The starting design is a nanobody of 119 residues, set against a DUF3850 domain-containing protein from Clostridium.

Target: MEYKLNISEKDFNDIYFGRKKFLVRNDNIDFKIGDILILKEYENEKYTGNIMHRVITYIENNNAYLKEDFLILGIAEISKLYT

Starting nanobody: QVKLQESGGGLVQPGESLTLSCAVSVRDLSKLQFGWYRQAPGKQREMVASILRNSNTNYLDSVKGRFTVSRDNTKNTVKLQMNSLKPEDTAIYYCNAILSTEERDDEYWGQGTQVTVSS

Predicted starting complex, target first:
């Protein structure tokens, strides 16, 4: 599955530069490992035009320190095949 | 529709440099983000470098410090400067462009240019 997610400028930069390898979300979406995230950068509710793709590699949703309906998505770079 | 044409590939010795160019069929590059990808035979295509609309850049770890991506809006080109080339850099290199708006996301690829670094 592919999902378009709006993320903040700070999260976009931290993920783009490799400092952050996860997202904390409450989108009410049944995410699966292997799903593709199309991450779109928003600043003050405006789309900046910056976009990147990540694959979900891990899902944490049963953790006493998370608020109800929140989850952590572990994400990684994806390779593209030439076809 | 955006068309991409790579050039600048060739055969070089280890330690040498090449500059790849990607000609872009638009007048204004500022709405596009670009990437350089490479694919060696039998391997998956991998991102080597990217340049965002705001000109932020990032690189594959194994090329960081050796490769530099840039764009020239006056010449409608995107370049990849490749220094200190190694045999493992041998691949077909592809230019990629993404036009992304609130209404659509369009992705474009060039045909590729071969880079061969002799062993």
């Amino acid at each position: 599955m592919e999902y378009k997610l709006n993320i903040s400028e700070k999260d976009f930069n931290d993920i783009y530069f490799g400092r952050k390898k996860f997202l904390v979300r409450n989108d009410n979406i049944d995410f699966k490992i292997g799903d593709i995230l199309i991450l779109k950068e928003y600043e003050n509710e405006k789309y900046t035009g910056n976009i990147m793709h990540r694959v979900i590699t891990y899902i944490e949703n049963n953790n006493a320190y998370l608020k109800e309906d929140f989850l952590i998505l572990g994400i990684a770079e994806i390779s593209k095949l030439y076809t | 529709q955006v068309k991409l044409q790579e050039s600048g590939g060739g055969l070089v010795q280890p330690g040498e440099s090449l500059t790849l160019s990607c000609a872009v069929s638009v007048r204004d590059l500022s709405k596009l983000q670009f990437g350089w990808y490479r694919q060696a035979p039998g391997k998956q295509r991998e991102m080597v470098a990217s340049i965002l609309r705001n000109s932020n850049t990032n690189y594959l770890d194994s090329v960081k410090g050796r490769f530099t991506v840039s764009r020239d809006n006056t010449k409608n080109t995107v370049k990849l400067q490749m220094n200190s080339l190694k045999p493992e850099d041998t691949a077909i290199y592809y230019c990629n462009a993404i036009l992304s708006t609130e209404e659509r996301d369009d992705e474009y690829w060039g045909q590729g240019t071969q880079v061969t670094v002799s062993s």

Numbering runs sequentially along each chain, without an antibody scheme. The nanobody's CDR2 lies against a target helix bearing Phe12, Tyr16 and Phe17. CDR3 reaches target Lys4, Lys40, Tyr47 and Ile51, while framework residues meet the target's tail. All structures here are predictions, and every outcome is computed from them rather than measured. Each step mutates the template, the best nanobody so far.

Problem: What does p.Asn58Tyr+p.Thr101Ser do? Asn58 in CDR2 packs and hydrogen-bonds against target Tyr16, and Thr101 in CDR3 bonds through its backbone to target Lys40.

Solution: The modelled interaction gets weaker. Ser101 keeps its bond. Tyr58 reaches target Glu77 but gives up the side-chain bond to Tyr16's backbone, and nanobody Gln44 leaves target Leu81. The ring may be too bulky here.

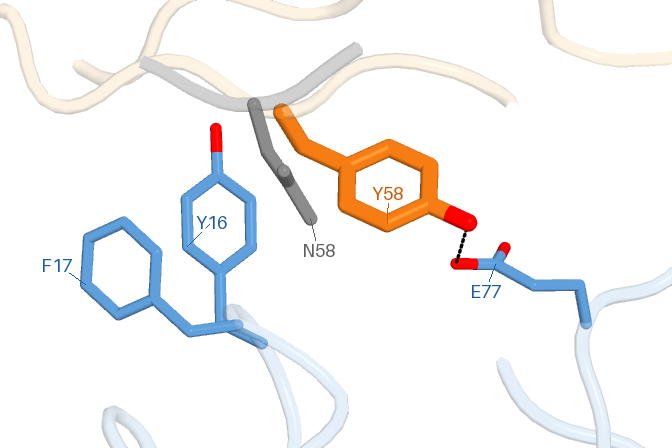
p.Asn58Tyr beside target Tyr16, Phe17 and Glu77, with the old side chain gray, the new one orange and target residues blue. These views use one predicted model apiece and draw its polar contacts as dashes; the text follows the consensus of the predictions, so the two can differ.

Problem: How does p.Arg53Thr+p.Thr101Ser compare? Arg53 in CDR2 touches target Gly49 and Asn50, and Thr101 bonds to target Lys40.

Solution: Predicted binding is about the same, so the template stays. Thr53 trades Gly49 for extra contact with Asn50, and Ser101 keeps the backbone bond. This points to Tyr58 as the likelier cause of the previous loss.

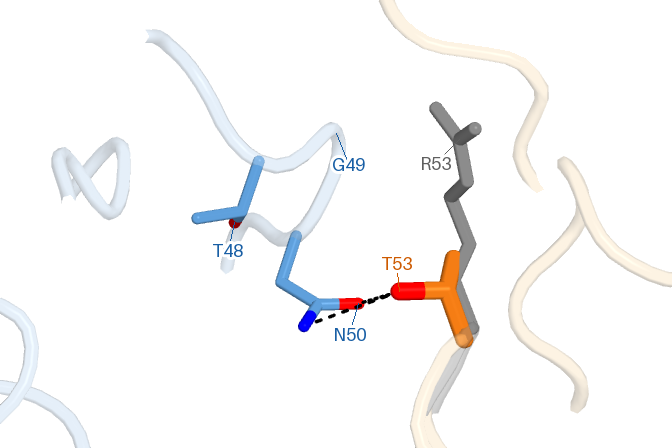
p.Arg53Thr beside target Thr48, Gly49 and Asn50.

Problem: What follows from p.Asn56Asp+p.Asp105Ser? Asn56 in CDR2 contacts target Tyr16 and Phe17, while Asp105 in CDR3 forms salt bridges with target Lys4 and Lys40.

Solution: The predicted loss is large, and the nanobody has no reliable placement. Serine cannot form salt bridges, and Asp56 brings charge beside aromatic rings. Either could be responsible.

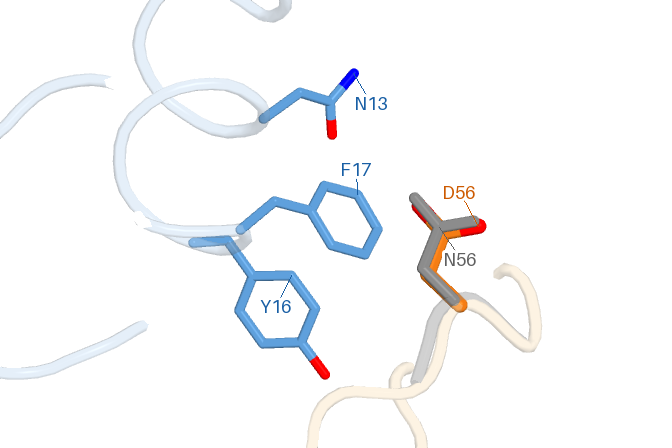
p.Asn56Asp on the template's pose, near target Asn13, Tyr16 and Phe17.

Problem: What about p.Ser100Lys+p.Asp105Asn? Ser100 in CDR3 bonds to target Tyr47 and touches Ile51, and Asp105 pairs with the two target lysines.

Solution: By the model, this variant is far less likely to bind. Its position is uncertain. Removing a negative charge and adding a positive one plausibly turns attraction to the lysines into repulsion.

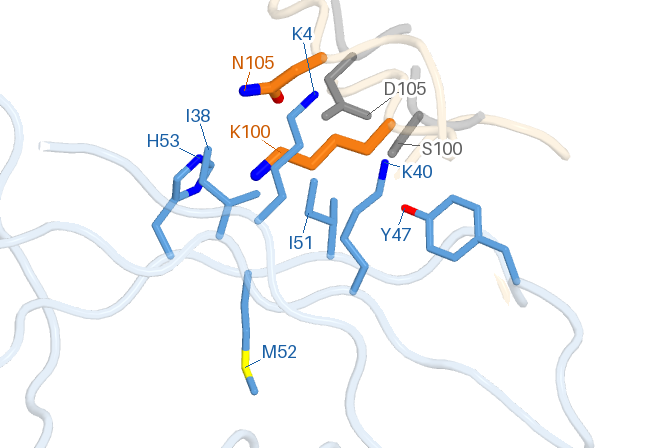
p.Ser100Lys+p.Asp105Asn on the template's pose, near target Lys4, Lys40, Tyr47 and Ile51.

Problem: How does p.Leu99Glu+p.Glu107Asp fare? In CDR3, Leu99 has no consistent target contact, and Glu107 forms a salt bridge with target Lys80.

Solution: A predicted gain makes this the template. Asp107 exchanges the salt bridge for a hydrogen bond to target Tyr82, while Glu99 stays out of contact. Added negative charge may suit the lysine-bearing surface, but neither mutation is tested alone.

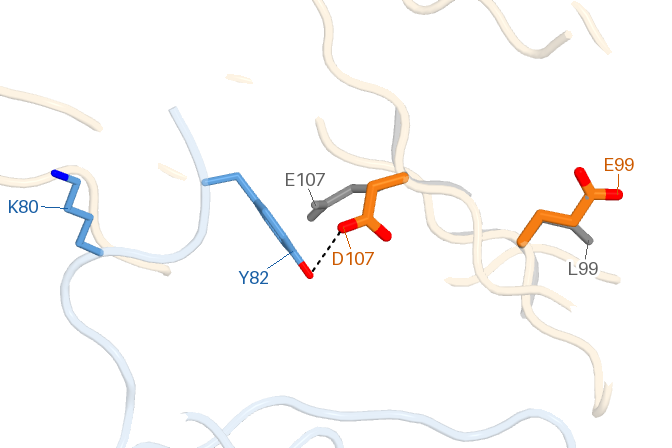
p.Leu99Glu+p.Glu107Asp, with target Lys80 and Tyr82.

Problem: What comes of p.Gln33Glu+p.Arg53Ser? Gln33 in CDR1 rests on target Ile51 and bonds to its backbone, and Arg53 lies against target Gly49.

Solution: The modelled interaction gets much weaker, with no dependable pose. Glutamate lacks glutamine's hydrogen-bond donor. Since position 53 accepted threonine earlier, Glu33 is the stronger suspect.

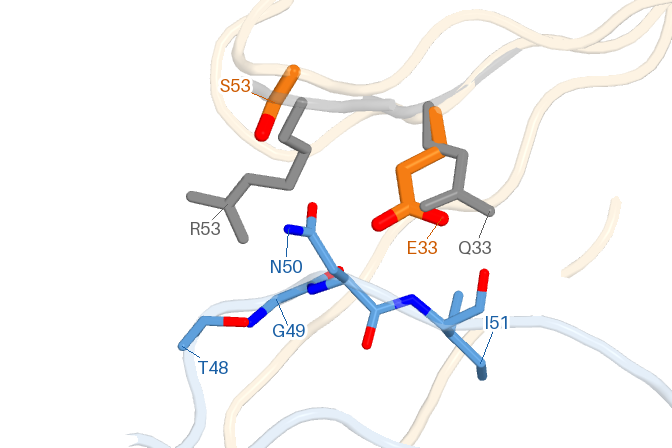
p.Gln33Glu+p.Arg53Ser on the template's pose, near target Gly49, Asn50 and Ile51.

Problem: What happens with p.Leu52Lys+p.Thr101Tyr? Leu52 in CDR2 nestles against target Phe12, Tyr16 and Asn50, and Thr101's backbone bonds to target Lys40.

Solution: Predicted binding falls sharply, and no convincing complex forms. Lysine probably suits the aromatic patch poorly, though bulky Tyr101 could also disturb CDR3.

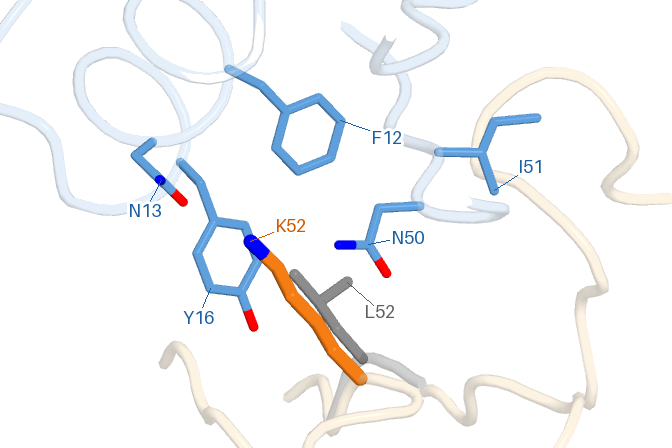
p.Leu52Lys on the template's pose, near target Phe12, Tyr16 and Asn50.

Problem: Does p.Thr57Val+p.Asn58Ser change anything? Thr57 in CDR2 only grazes target Tyr16 and Phe17, whereas Asn58 packs and bonds against Tyr16.

Solution: The prediction is essentially level, and neither mutation is kept. Val57 remains peripheral, Ser58 preserves the bonds, and nanobody Ser50 now also packs against Tyr16. A small polar residue seems sufficient at 58.

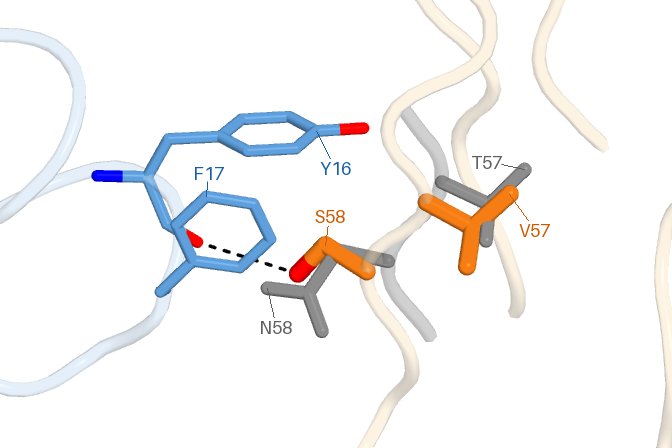
p.Thr57Val+p.Asn58Ser beside target Tyr16 and Phe17.

Problem: Where does p.Leu29Phe+p.Ser50Thr lead? Leu29 in CDR1 makes no lasting target contact, and Ser50 in CDR2 bonds to target Tyr16 through both backbone and side chain.

Solution: The modelled interaction gets stronger, and both mutations join the template. Thr50 keeps both bonds and Phe29 stays off the target, so the contacts do not explain the gain.

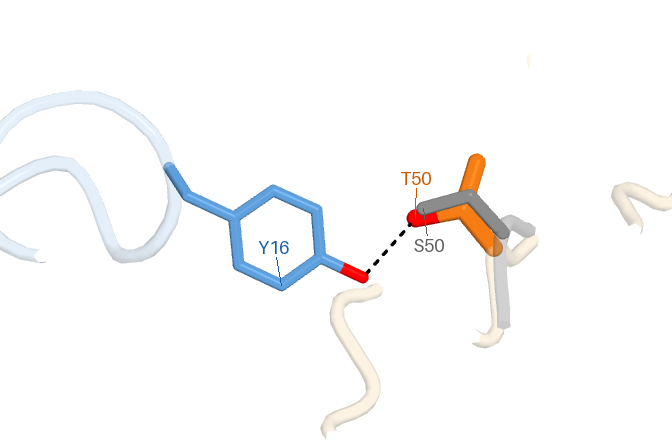
p.Ser50Thr beside target Tyr16.

Problem: What does p.Leu52Phe+p.Asp105Pro bring? Leu52 sits against target Phe12, Tyr16 and Asn50. Asp105 bridges target Lys4 and Lys40 and now also touches Ile51.

Solution: It brings a large predicted loss and an unresolved pose. Phenylalanine may crowd the patch, while proline removes the charge and constrains the loop.

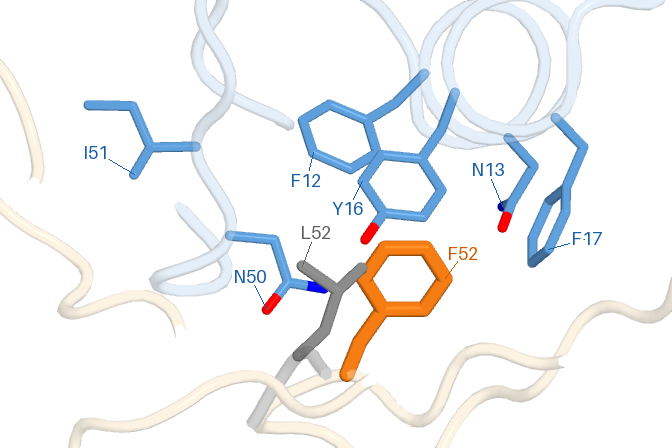
p.Leu52Phe among target Phe12, Tyr16, Phe17 and Asn50.

Problem: And p.Leu52Ala+p.Ile98Ser? Leu52 covers target Phe12 and Tyr16, and Ile98 in CDR3 just brushes target Ile51.

Solution: The variant is much less likely to bind, by the model, which cannot place it firmly. Alanine probably leaves a gap over the rings, although Ile98 may help support its own loop.

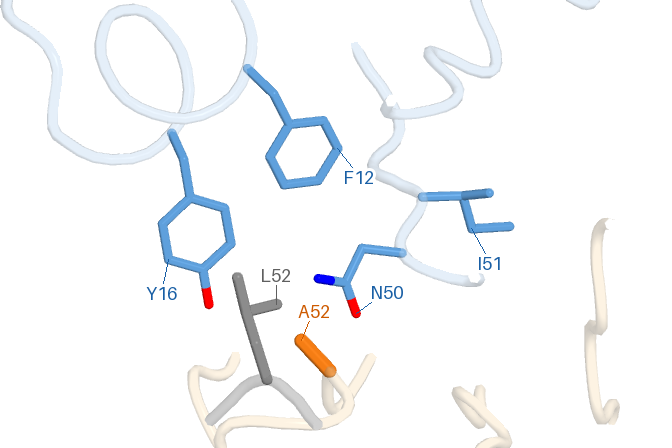
p.Leu52Ala near target Phe12, Tyr16, Asn50 and Ile51.

Problem: What is the effect of p.Thr50Asn+p.Ser100Leu? Thr50 bonds to target Tyr16, and Ser100 bonds to target Tyr47 while touching it and Ile51.

Solution: Modelled binding weakens greatly, leaving no trustworthy pose. Both sites lose a hydroxyl and take a larger side chain, so lost bonds or crowding could explain it.

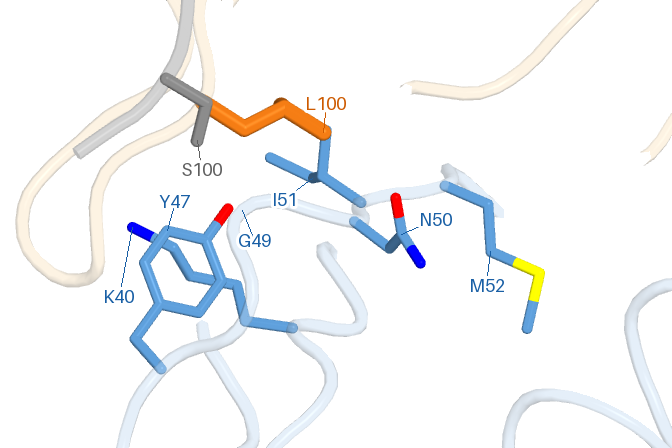
p.Ser100Leu on the template's pose, near target Lys40, Tyr47 and Ile51.

Problem: How does p.Leu52Phe+p.Asp105Ser turn out? Leu52 meets the target's aromatic patch, and Asp105 meets its lysine pair and Ile51.

Solution: The predicted loss is again large, with no settled placement. Proline's rigidity therefore seems unnecessary to explain the earlier result, but the added ring and the missing charge cannot be separated.

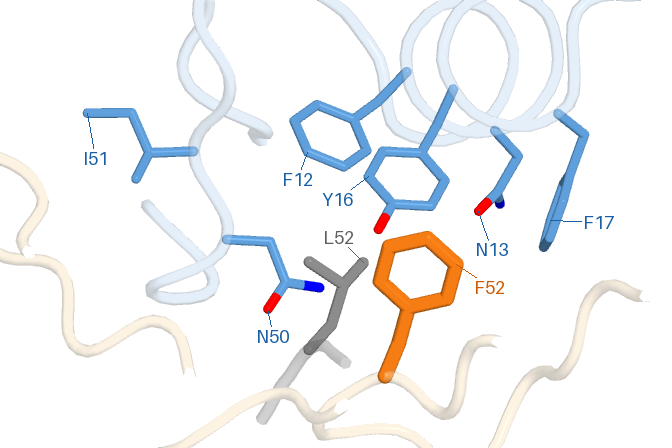
p.Leu52Phe with target Phe12, Asn13, Tyr16 and Phe17.

Problem: What results from p.Glu102Asp+p.Asp105Ser? Glu102 in CDR3 bonds to target Tyr42 and packs against Tyr47, and Asp105 pairs with target Lys4 and Lys40.

Solution: The modelled interaction becomes far weaker, although a pose survives. Asp102 keeps Tyr47 and bonds through its backbone to Lys40, but loses Tyr42. Ser105 only skims Lys4 and Ile51. The missing salt bridges are a likely cause, consistent with every replacement at 105.

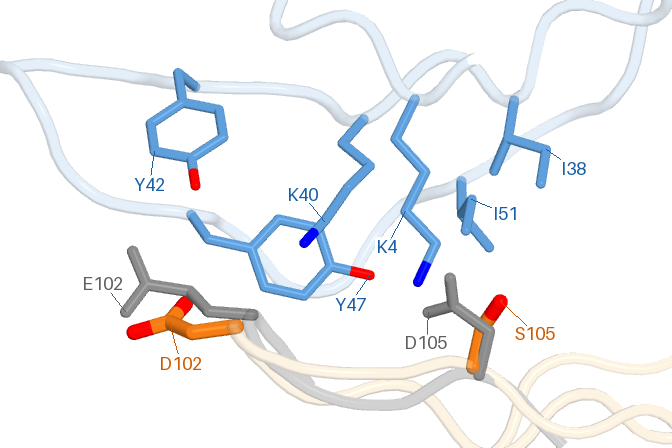
p.Glu102Asp+p.Asp105Ser near target Lys4, Lys40, Tyr42 and Tyr47.

Problem: What does p.Leu52Arg+p.Arg53Lys yield? Leu52 contacts target Phe12, Tyr16 and Asn50, and Arg53 contacts target Gly49.

Solution: It yields a steep predicted loss without a credible pose. Lys53 is a conservative change, so suspicion falls on long, charged Arg52 at the aromatic patch.

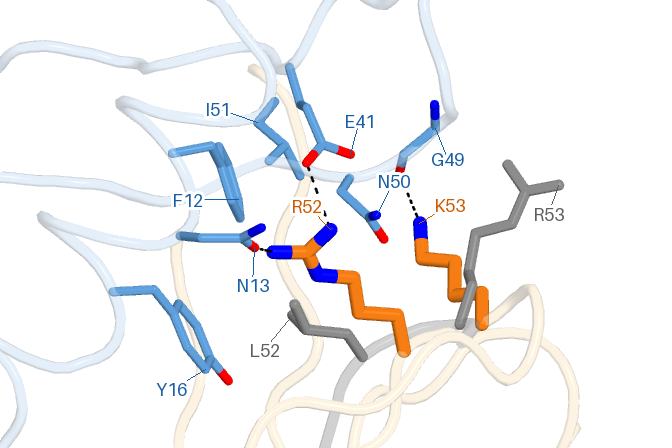
p.Leu52Arg+p.Arg53Lys on the template's pose, near target Phe12, Tyr16, Gly49 and Asn50.

Problem: What happens with p.Thr57Ser+p.Asp106Ser? Thr57 lightly touches target Tyr16 and Phe17, and Asp106 in CDR3 has no stable target contact.

Solution: By the model, the variant is more likely to bind, and it becomes the template. Neither serine adds contacts. However, nanobody Tyr37 now packs against target Leu81, and nanobody Arg53 bonds to target Asn50 and the backbone of Thr48. The effect may be an indirect adjustment of the loops.

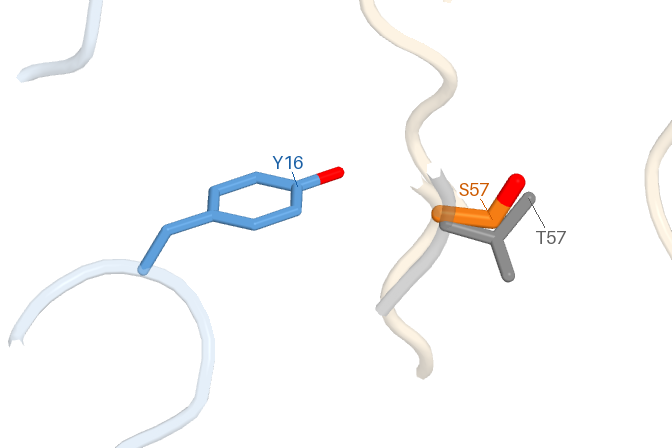
p.Thr57Ser beside target Tyr16.

The best design overall carries p.Leu29Phe+p.Ser50Thr+p.Thr57Ser+p.Leu99Glu+p.Asp106Ser+p.Glu107Asp. It shows a large predicted gain over the start, with a confidently modelled interface.

Final nanobody: QVKLQESGGGLVQPGESLTLSCAVSVRDFSKLQFGWYRQAPGKQREMVATILRNSNSNYLDSVKGRFTVSRDNTKNTVKLQMNSLKPEDTAIYYCNAIESTEERDSDYWGQGTQVTVSS

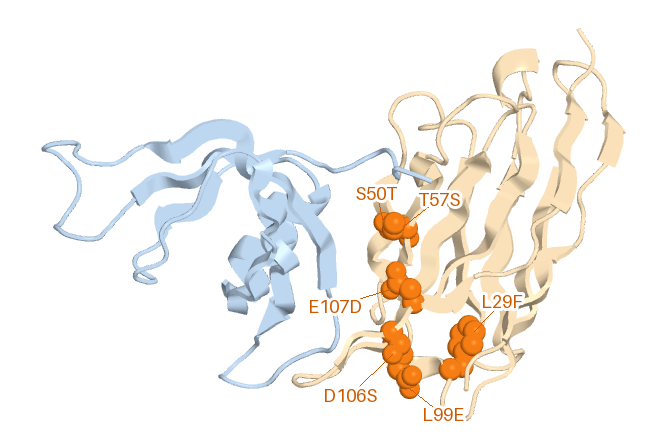
The final complex, with the target pale blue, the nanobody pale orange and side chains that differ from the start as orange spheres.

Because mutations come in pairs, preferences at single positions remain inferences. At the target's helix, the predictions favor leucine at nanobody position 52, against Phe12 and Tyr16. Around it they favor compact, neutral, polar residues: threonine or serine at 50, asparagine at 56, and asparagine or serine at 58. Nanobody Gln33 supplies a bond to the backbone of target Ile51.

In CDR3, they favor Asp105 facing target Lys4 and Lys40, small Ser100 against target Tyr47, and Glu102 reaching target Tyr42. The framework completes the interface, with Tyr37 and Trp109 against target Leu81, and Arg45 and Met47 making backbone bonds to the target's tail.

The predictions argue against charged, aromatic or tiny residues at nanobody position 52, bulk at 58 or 100, acids at 33 or 56, and removing the charge at 105. They favor keeping these central contacts while making conservative changes or varying residues at the edge of the interface.